Our target was a DUF2203 domain-containing protein from Planctomycetia, with this sequence: MSPNQTLKLFTIEQANASLPLVRAITSDLAELSSVVFERQRHLATISSGRELGEATDPYAEEVVHEQAELERQTARLHELIDELRALGAEPKNGPGGRIDLVDFPAEKDGRVIYLCWRLGEASVEHWHEIDAGFNGRRSVTDLVVEQVAEGSA

Its binding site was mostly helical, a patch of leucines, alanines and other nonpolar residues with charged side chains nearby. Facing it was a 91-residue minibinder, which began as: MRPIGVILDAKGVSPEKVEKLLEAVREFLKKAPVILIIVFPDGDVIVVETPESPEAWAKNASGSRRLVINAKNFEEKLEKLKEMVEEEAAQ

Structure prediction before any mutation:
Amino acid sequence: MSPNQTLKLFTIEQANASLPLVRAITSDLAELSSVVFERQRHLATISSGRELGEATDPYAEEVVHEQAELERQTARLHELIDELRALGAEPKNGPGGRIDLVDFPAEKDGRVIYLCWRLGEASVEHWHEIDAGFNGRRSVTDLVVEQVAEGSA
Amino acid sequence: MRPIGVILDAKGVSPEKVEKLLEAVREFLKKAPVILIIVFPDGDVIVVETPESPEAWAKNASGSRRLVINAKNFEEKLEKLKEMVEEEAAQ
Repeated sequence: MSPNQTLKLFTIEQANASLPLVRAITSDLAELSSVVFERQRHLATISSGRELGEATDPYAEEVVHEQAELERQTARLHELIDELRALGAEPKNGPGGRIDLVDFPAEKDGRVIYLCWRLGEASVEHWHEIDAGFNGRRSVTDLVVEQVAEGSA
Repeated sequence: MRPIGVILDAKGVSPEKVEKLLEAVREFLKKAPVILIIVFPDGDVIVVETPESPEAWAKNASGSRRLVINAKNFEEKLEKLKEMVEEEAAQ
């Protein structure tokens, strides 16, 4: 990790306030990423062992078409990723094989952590360490409890 | 009224241009909801949102109702936002 890079650090409130926009972008991204990943697999299958430019190959036209479609969809995918990155968030592959996780950099005890949101969750309710994946997600209540309990104490 | 999402990447955008964007957003807010997210070069993030219906906003904020503004496209996108303000005012 590059220290002193301009990381955009979110509070829980800021991350939740961005969710209406983040949800819209991530919905498009999750759907398109599924299509792109499937087309990549299909193209790999129909182009296995093929050499481009053989005029007699009955599948050459299909390969060219699939490559063109893949290029268009990949460019669109990068645009959606760039929308999330423009607001300081980082999309990630989810456990279901599509891009439907979003990390928001945040601070805990003087170090950077990620607030984590998955498409379909009502609010930002989890966080994880930088090097932890989806399985290392913890509740944001860990963050709130550390601030201070007041009153009856 | 249909909400608009605006993301400003403020890297390389002068404070004067940011103020021009805020003026345009403020005019839009008189007529329709806006969610504005500004990301500053030092990592600060400001979220300006309308008071109501974030869920309804999410369903209605199609790609054509999202503007991603940066230093390269600032004048084009600001003009687009002003045009959208005028279209909403005609209602």

On the target, the site took in loop residues such as Lys8, a helical stretch from Gln14 to Asp28, and another from Arg76 to Leu87. All the structures and binding outcomes here came from computation, and none was measured. In each round, one edit was made to the best design so far, which I'll call the template, and the variant was judged against it.

## Round 1: position 47

We began with leucine in place of Val47, on the binder's third strand, where the valine rested against the target's Ala17. The predicted effect was negative, and the template kept valine. The variant could not be placed reliably on the target, so its contacts were unknown. Perhaps the longer leucine lacked room against the helix.

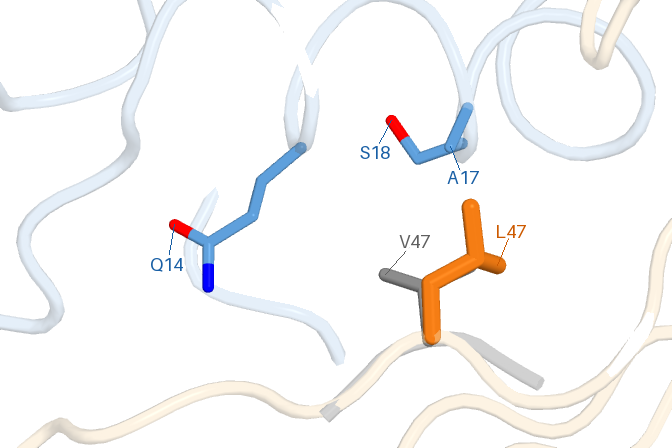
Leucine (orange) in place of Val47 (gray), overlaid on the template's pose, with target residues Gln14, Ala17 and Ser18 in blue. The close-ups each come from a single predicted structure, whose polar contacts are dashed; the discussion ignores those that don't recur across predictions.

## Round 2: position 68

Next came glutamine in place of Val68, a fourth-strand residue that touched the target's Glu83. This was predicted to diminish binding and was dropped. No dependable bound arrangement emerged, but a flexible polar side chain may have suited the strand less well than a branched, nonpolar one.

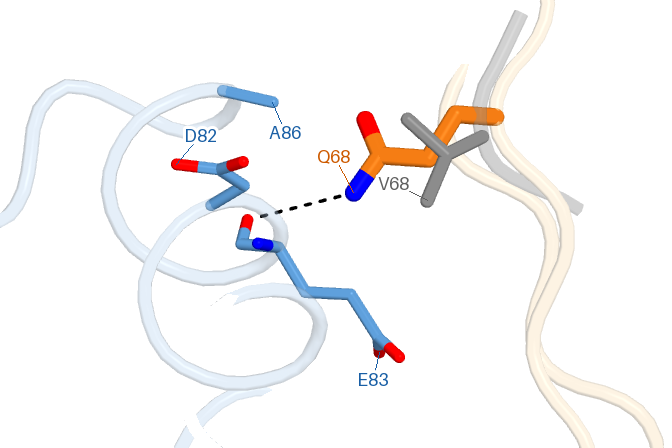
Glutamine in place of Val68, near the target's Asp82, Glu83 and Ala86.

## Round 3: position 7

On the first strand we had valine in place of Ile7, which nestled among the target's Leu21, Ala86 and Leu87. The result was a predicted loss, so isoleucine stayed. The variant's placement was uncertain. Valine is one carbon smaller, and plausibly left this hydrophobic patch underfilled.

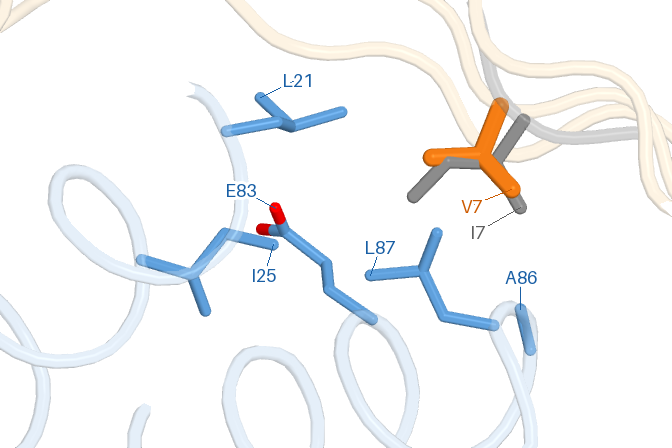
Valine in place of Ile7, facing the target's Leu21, Ile25, Glu83, Ala86 and Leu87.

## Round 4: position 42

This round put serine in place of Asp42, a binder loop residue that only grazed the target's Thr6. The predicted effect was neutral, and the template stood. Serine made no lasting contact, while the binder's Trp57 picked up the target's Ala24. Apparently the loop's negative charge mattered little.

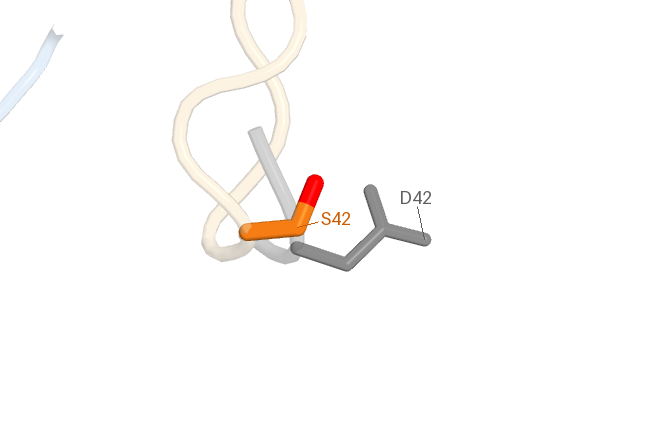
Serine in place of Asp42, with the template overlaid on the variant's pose and no target residue near enough to draw.

## Round 5: position 45

Now consider serine in place of Val45, on the third strand. The valine leaned on the target's Lys8 and made a backbone hydrogen bond to its Gln14. The edit was expected to enhance affinity, and it entered the template.

Yet serine only brushed those residues, and the binder's Val39 lost contact with the target's Leu87. The contacts did not explain the gain, though valine's branching next to the backbone may have been awkward here.

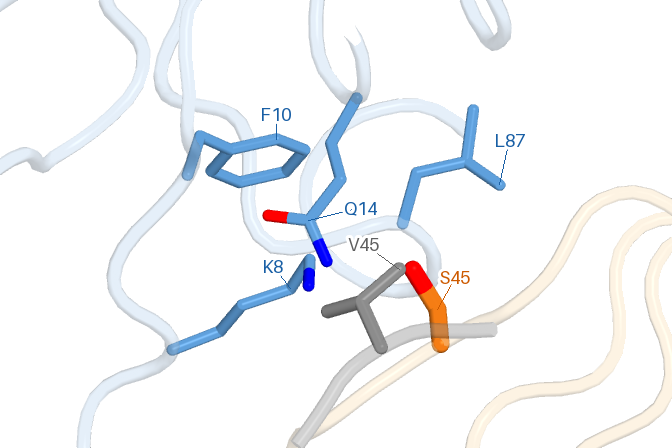
Serine in place of Val45, with the target's Lys8, Phe10, Gln14 and Leu87.

## Round 6: position 66

Then came tyrosine in place of Arg66, on the fourth strand. The arginine lay against the target's Leu21, Ile25 and Glu83 and formed salt bridges with its Asp28 and Glu83, despite the target's positive Arg76 nearby. The predicted effect was strongly negative, so arginine remained. No trustworthy complex emerged. A neutral ring cannot form salt bridges, which probably accounted for much of the loss.

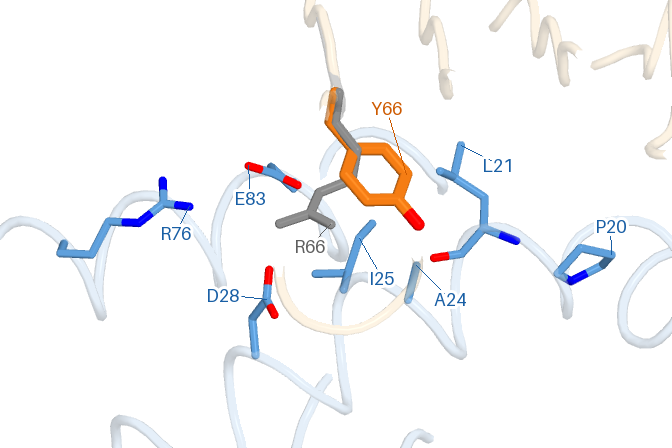
Tyrosine in place of Arg66, overlaid on the template's pose, near the target's Leu21, Ile25, Asp28, Arg76 and Glu83.

## Round 7: position 35

The second strand received glutamate in place of Ile35, which in this template touched the target's Pro20 and Leu21. A large predicted loss followed, and the edit was discarded. The binder found no convincing position, most likely because a charged group is costly to bury against nonpolar residues.

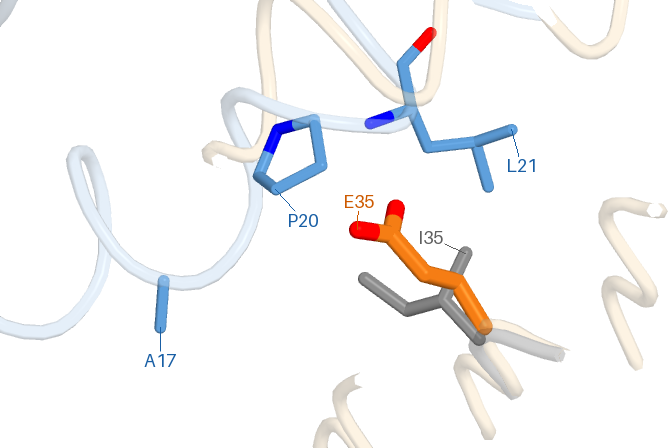
Glutamate in place of Ile35, set on the template's pose beside the target's Ala17, Pro20 and Leu21.

## Round 8: position 66

Here we had asparagine in place of Arg66, the binder's salt-bridge partner for the target's Asp28 and Glu83. This was expected to reduce affinity sharply and was not kept. The new contacts could not be established. Asparagine can form hydrogen bonds, but it presumably lacked both the reach and the charge for this spot.

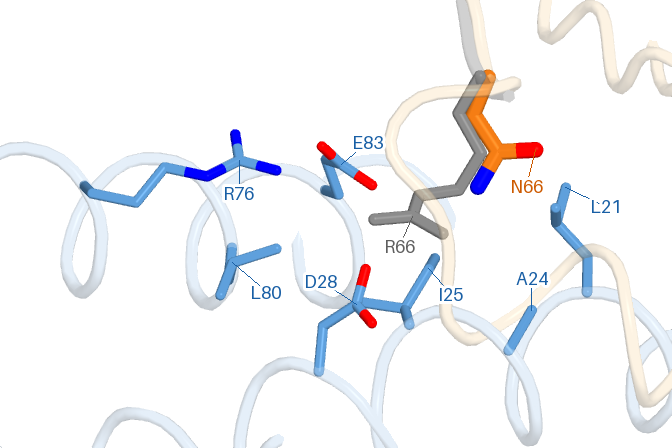
Asparagine in place of Arg66, set on the template's pose among the target's Ile25, Asp28, Arg76 and Glu83.

## Round 9: position 66

What about lysine in place of Arg66, with its salt bridges to the target's Asp28 and Glu83? The edit was predicted to diminish binding greatly, and the template was unchanged. Although the variant had no reliable placement, the comparison suggested that positive charge alone was insufficient. Arginine's broad guanidinium group may span those carboxylates in a way lysine's amine cannot.

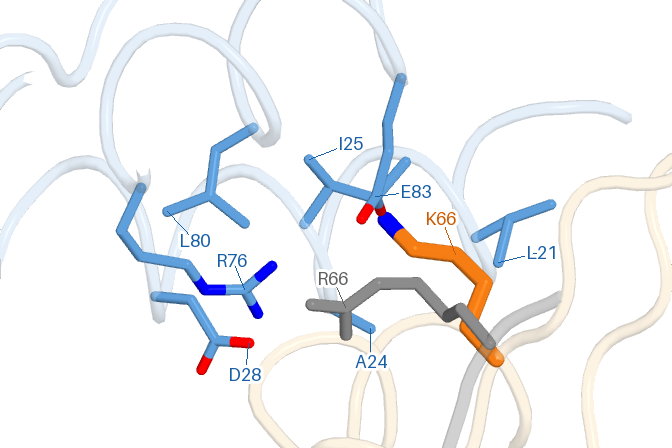
Lysine in place of Arg66, overlaid on the template's pose, with the target's Ile25, Asp28, Arg76 and Glu83.

## Round 10: position 68

This edit was isoleucine in place of Val68, which by now only skimmed the target's Glu83. Predicted binding was about the same, so valine stayed. Isoleucine sat more fully against Glu83, and the binder's Trp57 reached the target's Ala24. Set beside glutamine, this suggested that the position tolerated extra size if the side chain remained branched and nonpolar.

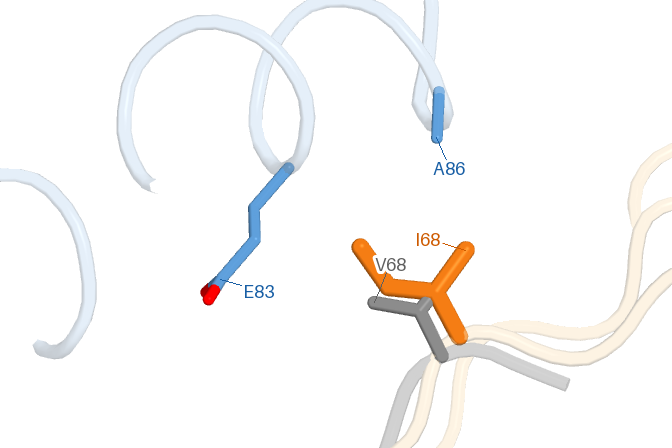
Isoleucine in place of Val68, beside the target's Glu83 and Ala86.

## Round 11: position 45

Back on the third strand came methionine in place of Ser45, which lightly touched the target's Lys8 and Gln14. It was predicted to boost binding greatly, and this variant became the template.

Methionine settled against both residues. Elsewhere, the binder's Val39 regained the target's Leu87, and the binder's Trp57 met the target's Ala24. Remember that lysine and glutamine have hydrocarbon stems beneath their polar tips. A long, unbranched side chain could probably lie along them better than either small serine or stiff valine.

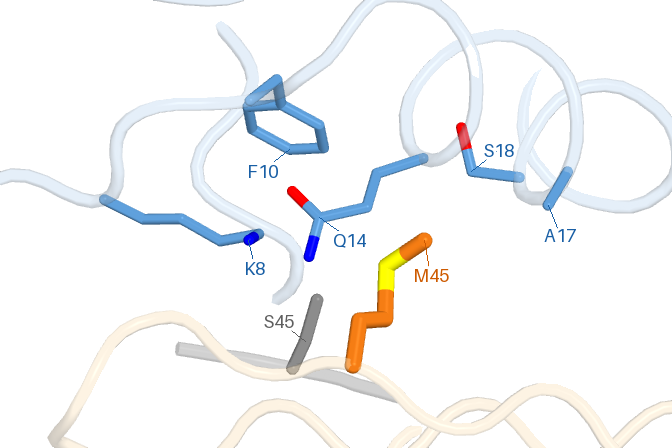
Methionine in place of Ser45, with the target's Lys8, Phe10, Gln14, Ala17 and Ser18.

## Round 12: position 84

The binder's third helix took leucine in place of Met84, which had no persistent contact with the target. There was no clear predicted gain or loss, and the edit was left out. Leucine did not engage the target either, so this conservative swap likely left the interface alone.

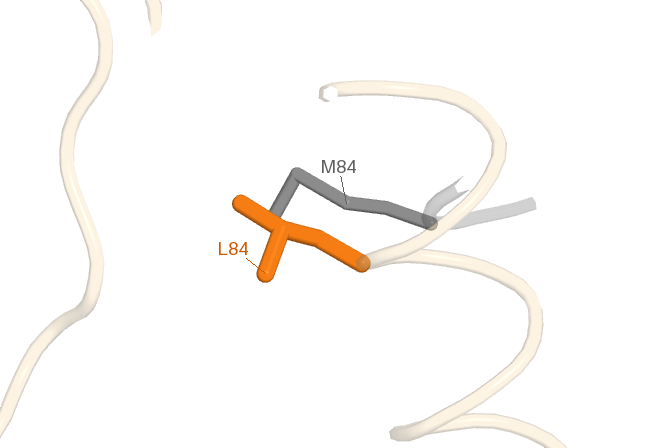
Leucine in place of Met84, with no target residue close enough to show.

## Round 13: position 7

Next was histidine in place of Ile7, then in contact with the target's Leu21, Glu83, Ala86 and Leu87. The predicted loss was large, and isoleucine was retained. Histidine held on to Leu87 alone, while the binder's Val39 and Val68 lost the target's Leu87 and Glu83, respectively. A flat, polar ring seemingly fitted this patch poorly and unsettled its neighbours.

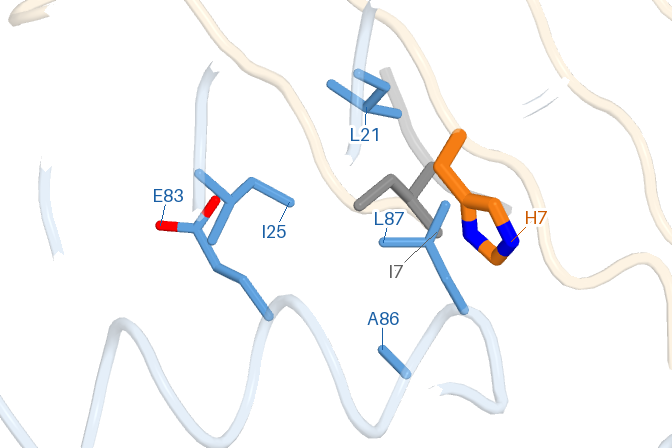
Histidine in place of Ile7, facing the target's Leu21, Ile25, Glu83, Ala86 and Leu87.

## Round 14: position 66

We then had leucine in place of Arg66, which, besides its salt bridges, touched the target's nonpolar Leu21 and Ile25. The edit was expected to reduce affinity severely and was set aside. No credible bound structure resulted. Hydrophobic character apparently could not replace arginine's reach and charge pairing.

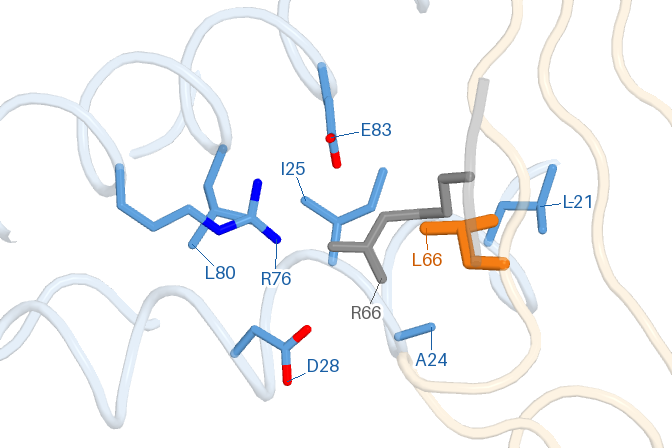
Leucine in place of Arg66, set on the template's pose near the target's Leu21, Ile25, Asp28 and Glu83.

## Round 15: position 54

In the binder's second helix came valine in place of Pro54. This proline had touched the target's Pro20 at the start, but no longer did so consistently. The predicted effect was positive, and valine joined the template.

Valine had no stable target contact either, and the binder's Arg66 slipped off the target's Leu21, so the contacts offered no explanation. Replacing proline may have helped the binder's own helix.

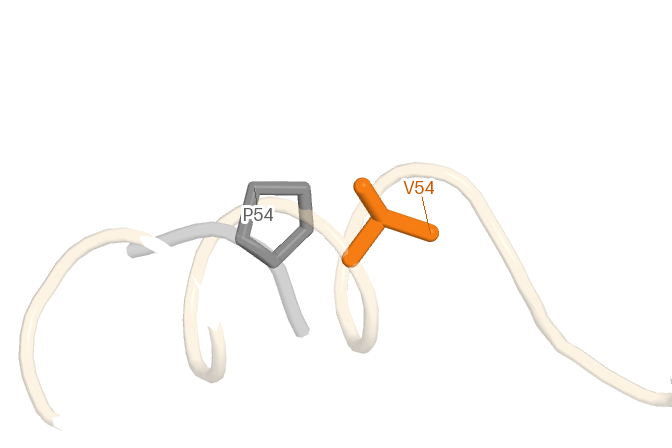
Valine in place of Pro54, with no target residue within drawing range.

## Round 16: position 61

A binder loop received valine in place of Ala61, which rested on the target's Ala24. Expected affinity was essentially unchanged, and alanine stayed. Valine kept that contact and added the target's Arg23, but the extra surface seemed to contribute little.

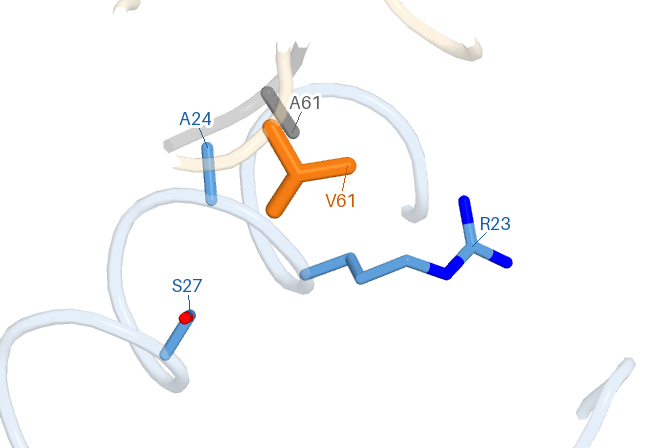
Valine in place of Ala61, near the target's Arg23, Ala24 and Ser27.

## What the predictions favored

The highest-ranked design carried methionine in place of Val45 and valine in place of Pro54. It showed a large predicted gain over the start, with a confidently modelled interface. Its sequence was: MRPIGVILDAKGVSPEKVEKLLEAVREFLKKAPVILIIVFPDGDMIVVETPESVEAWAKNASGSRRLVINAKNFEEKLEKLKEMVEEEAAQ

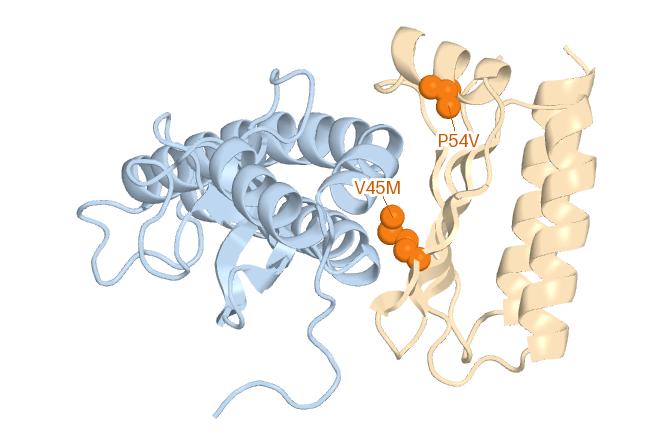
The whole final complex, with the target pale blue, the binder pale orange, and the binder's changed side chains, Met45 and Val54, as orange spheres.

So what did this target want? The predictions favored a nonpolar face over its Pro20, Leu21 and Leu87, supplied by the binder's Ile7, Ile35, Ile37, Val39 and Trp57, though the last three were never edited. The things to avoid there were a smaller or polar side chain at position 7 and a negative charge at 35.

At binder position 66, they favored arginine, paired with the target's Asp28 and Glu83. Tyrosine, asparagine, leucine and even lysine brought large predicted losses. Nearby, binder position 68 accepted valine or isoleucine but fared worse with glutamine.

At binder position 45, long, flexible methionine did best, lying against the target's Lys8 and Gln14. Valine outranked proline at 54 without steadily touching the target, while the edits at 42, 61 and 84 made little difference. Above all, the predictions favored keeping the hydrophobic patch filled, the arginine in place, and a side chain at 45 that could reach and adapt to its neighbours.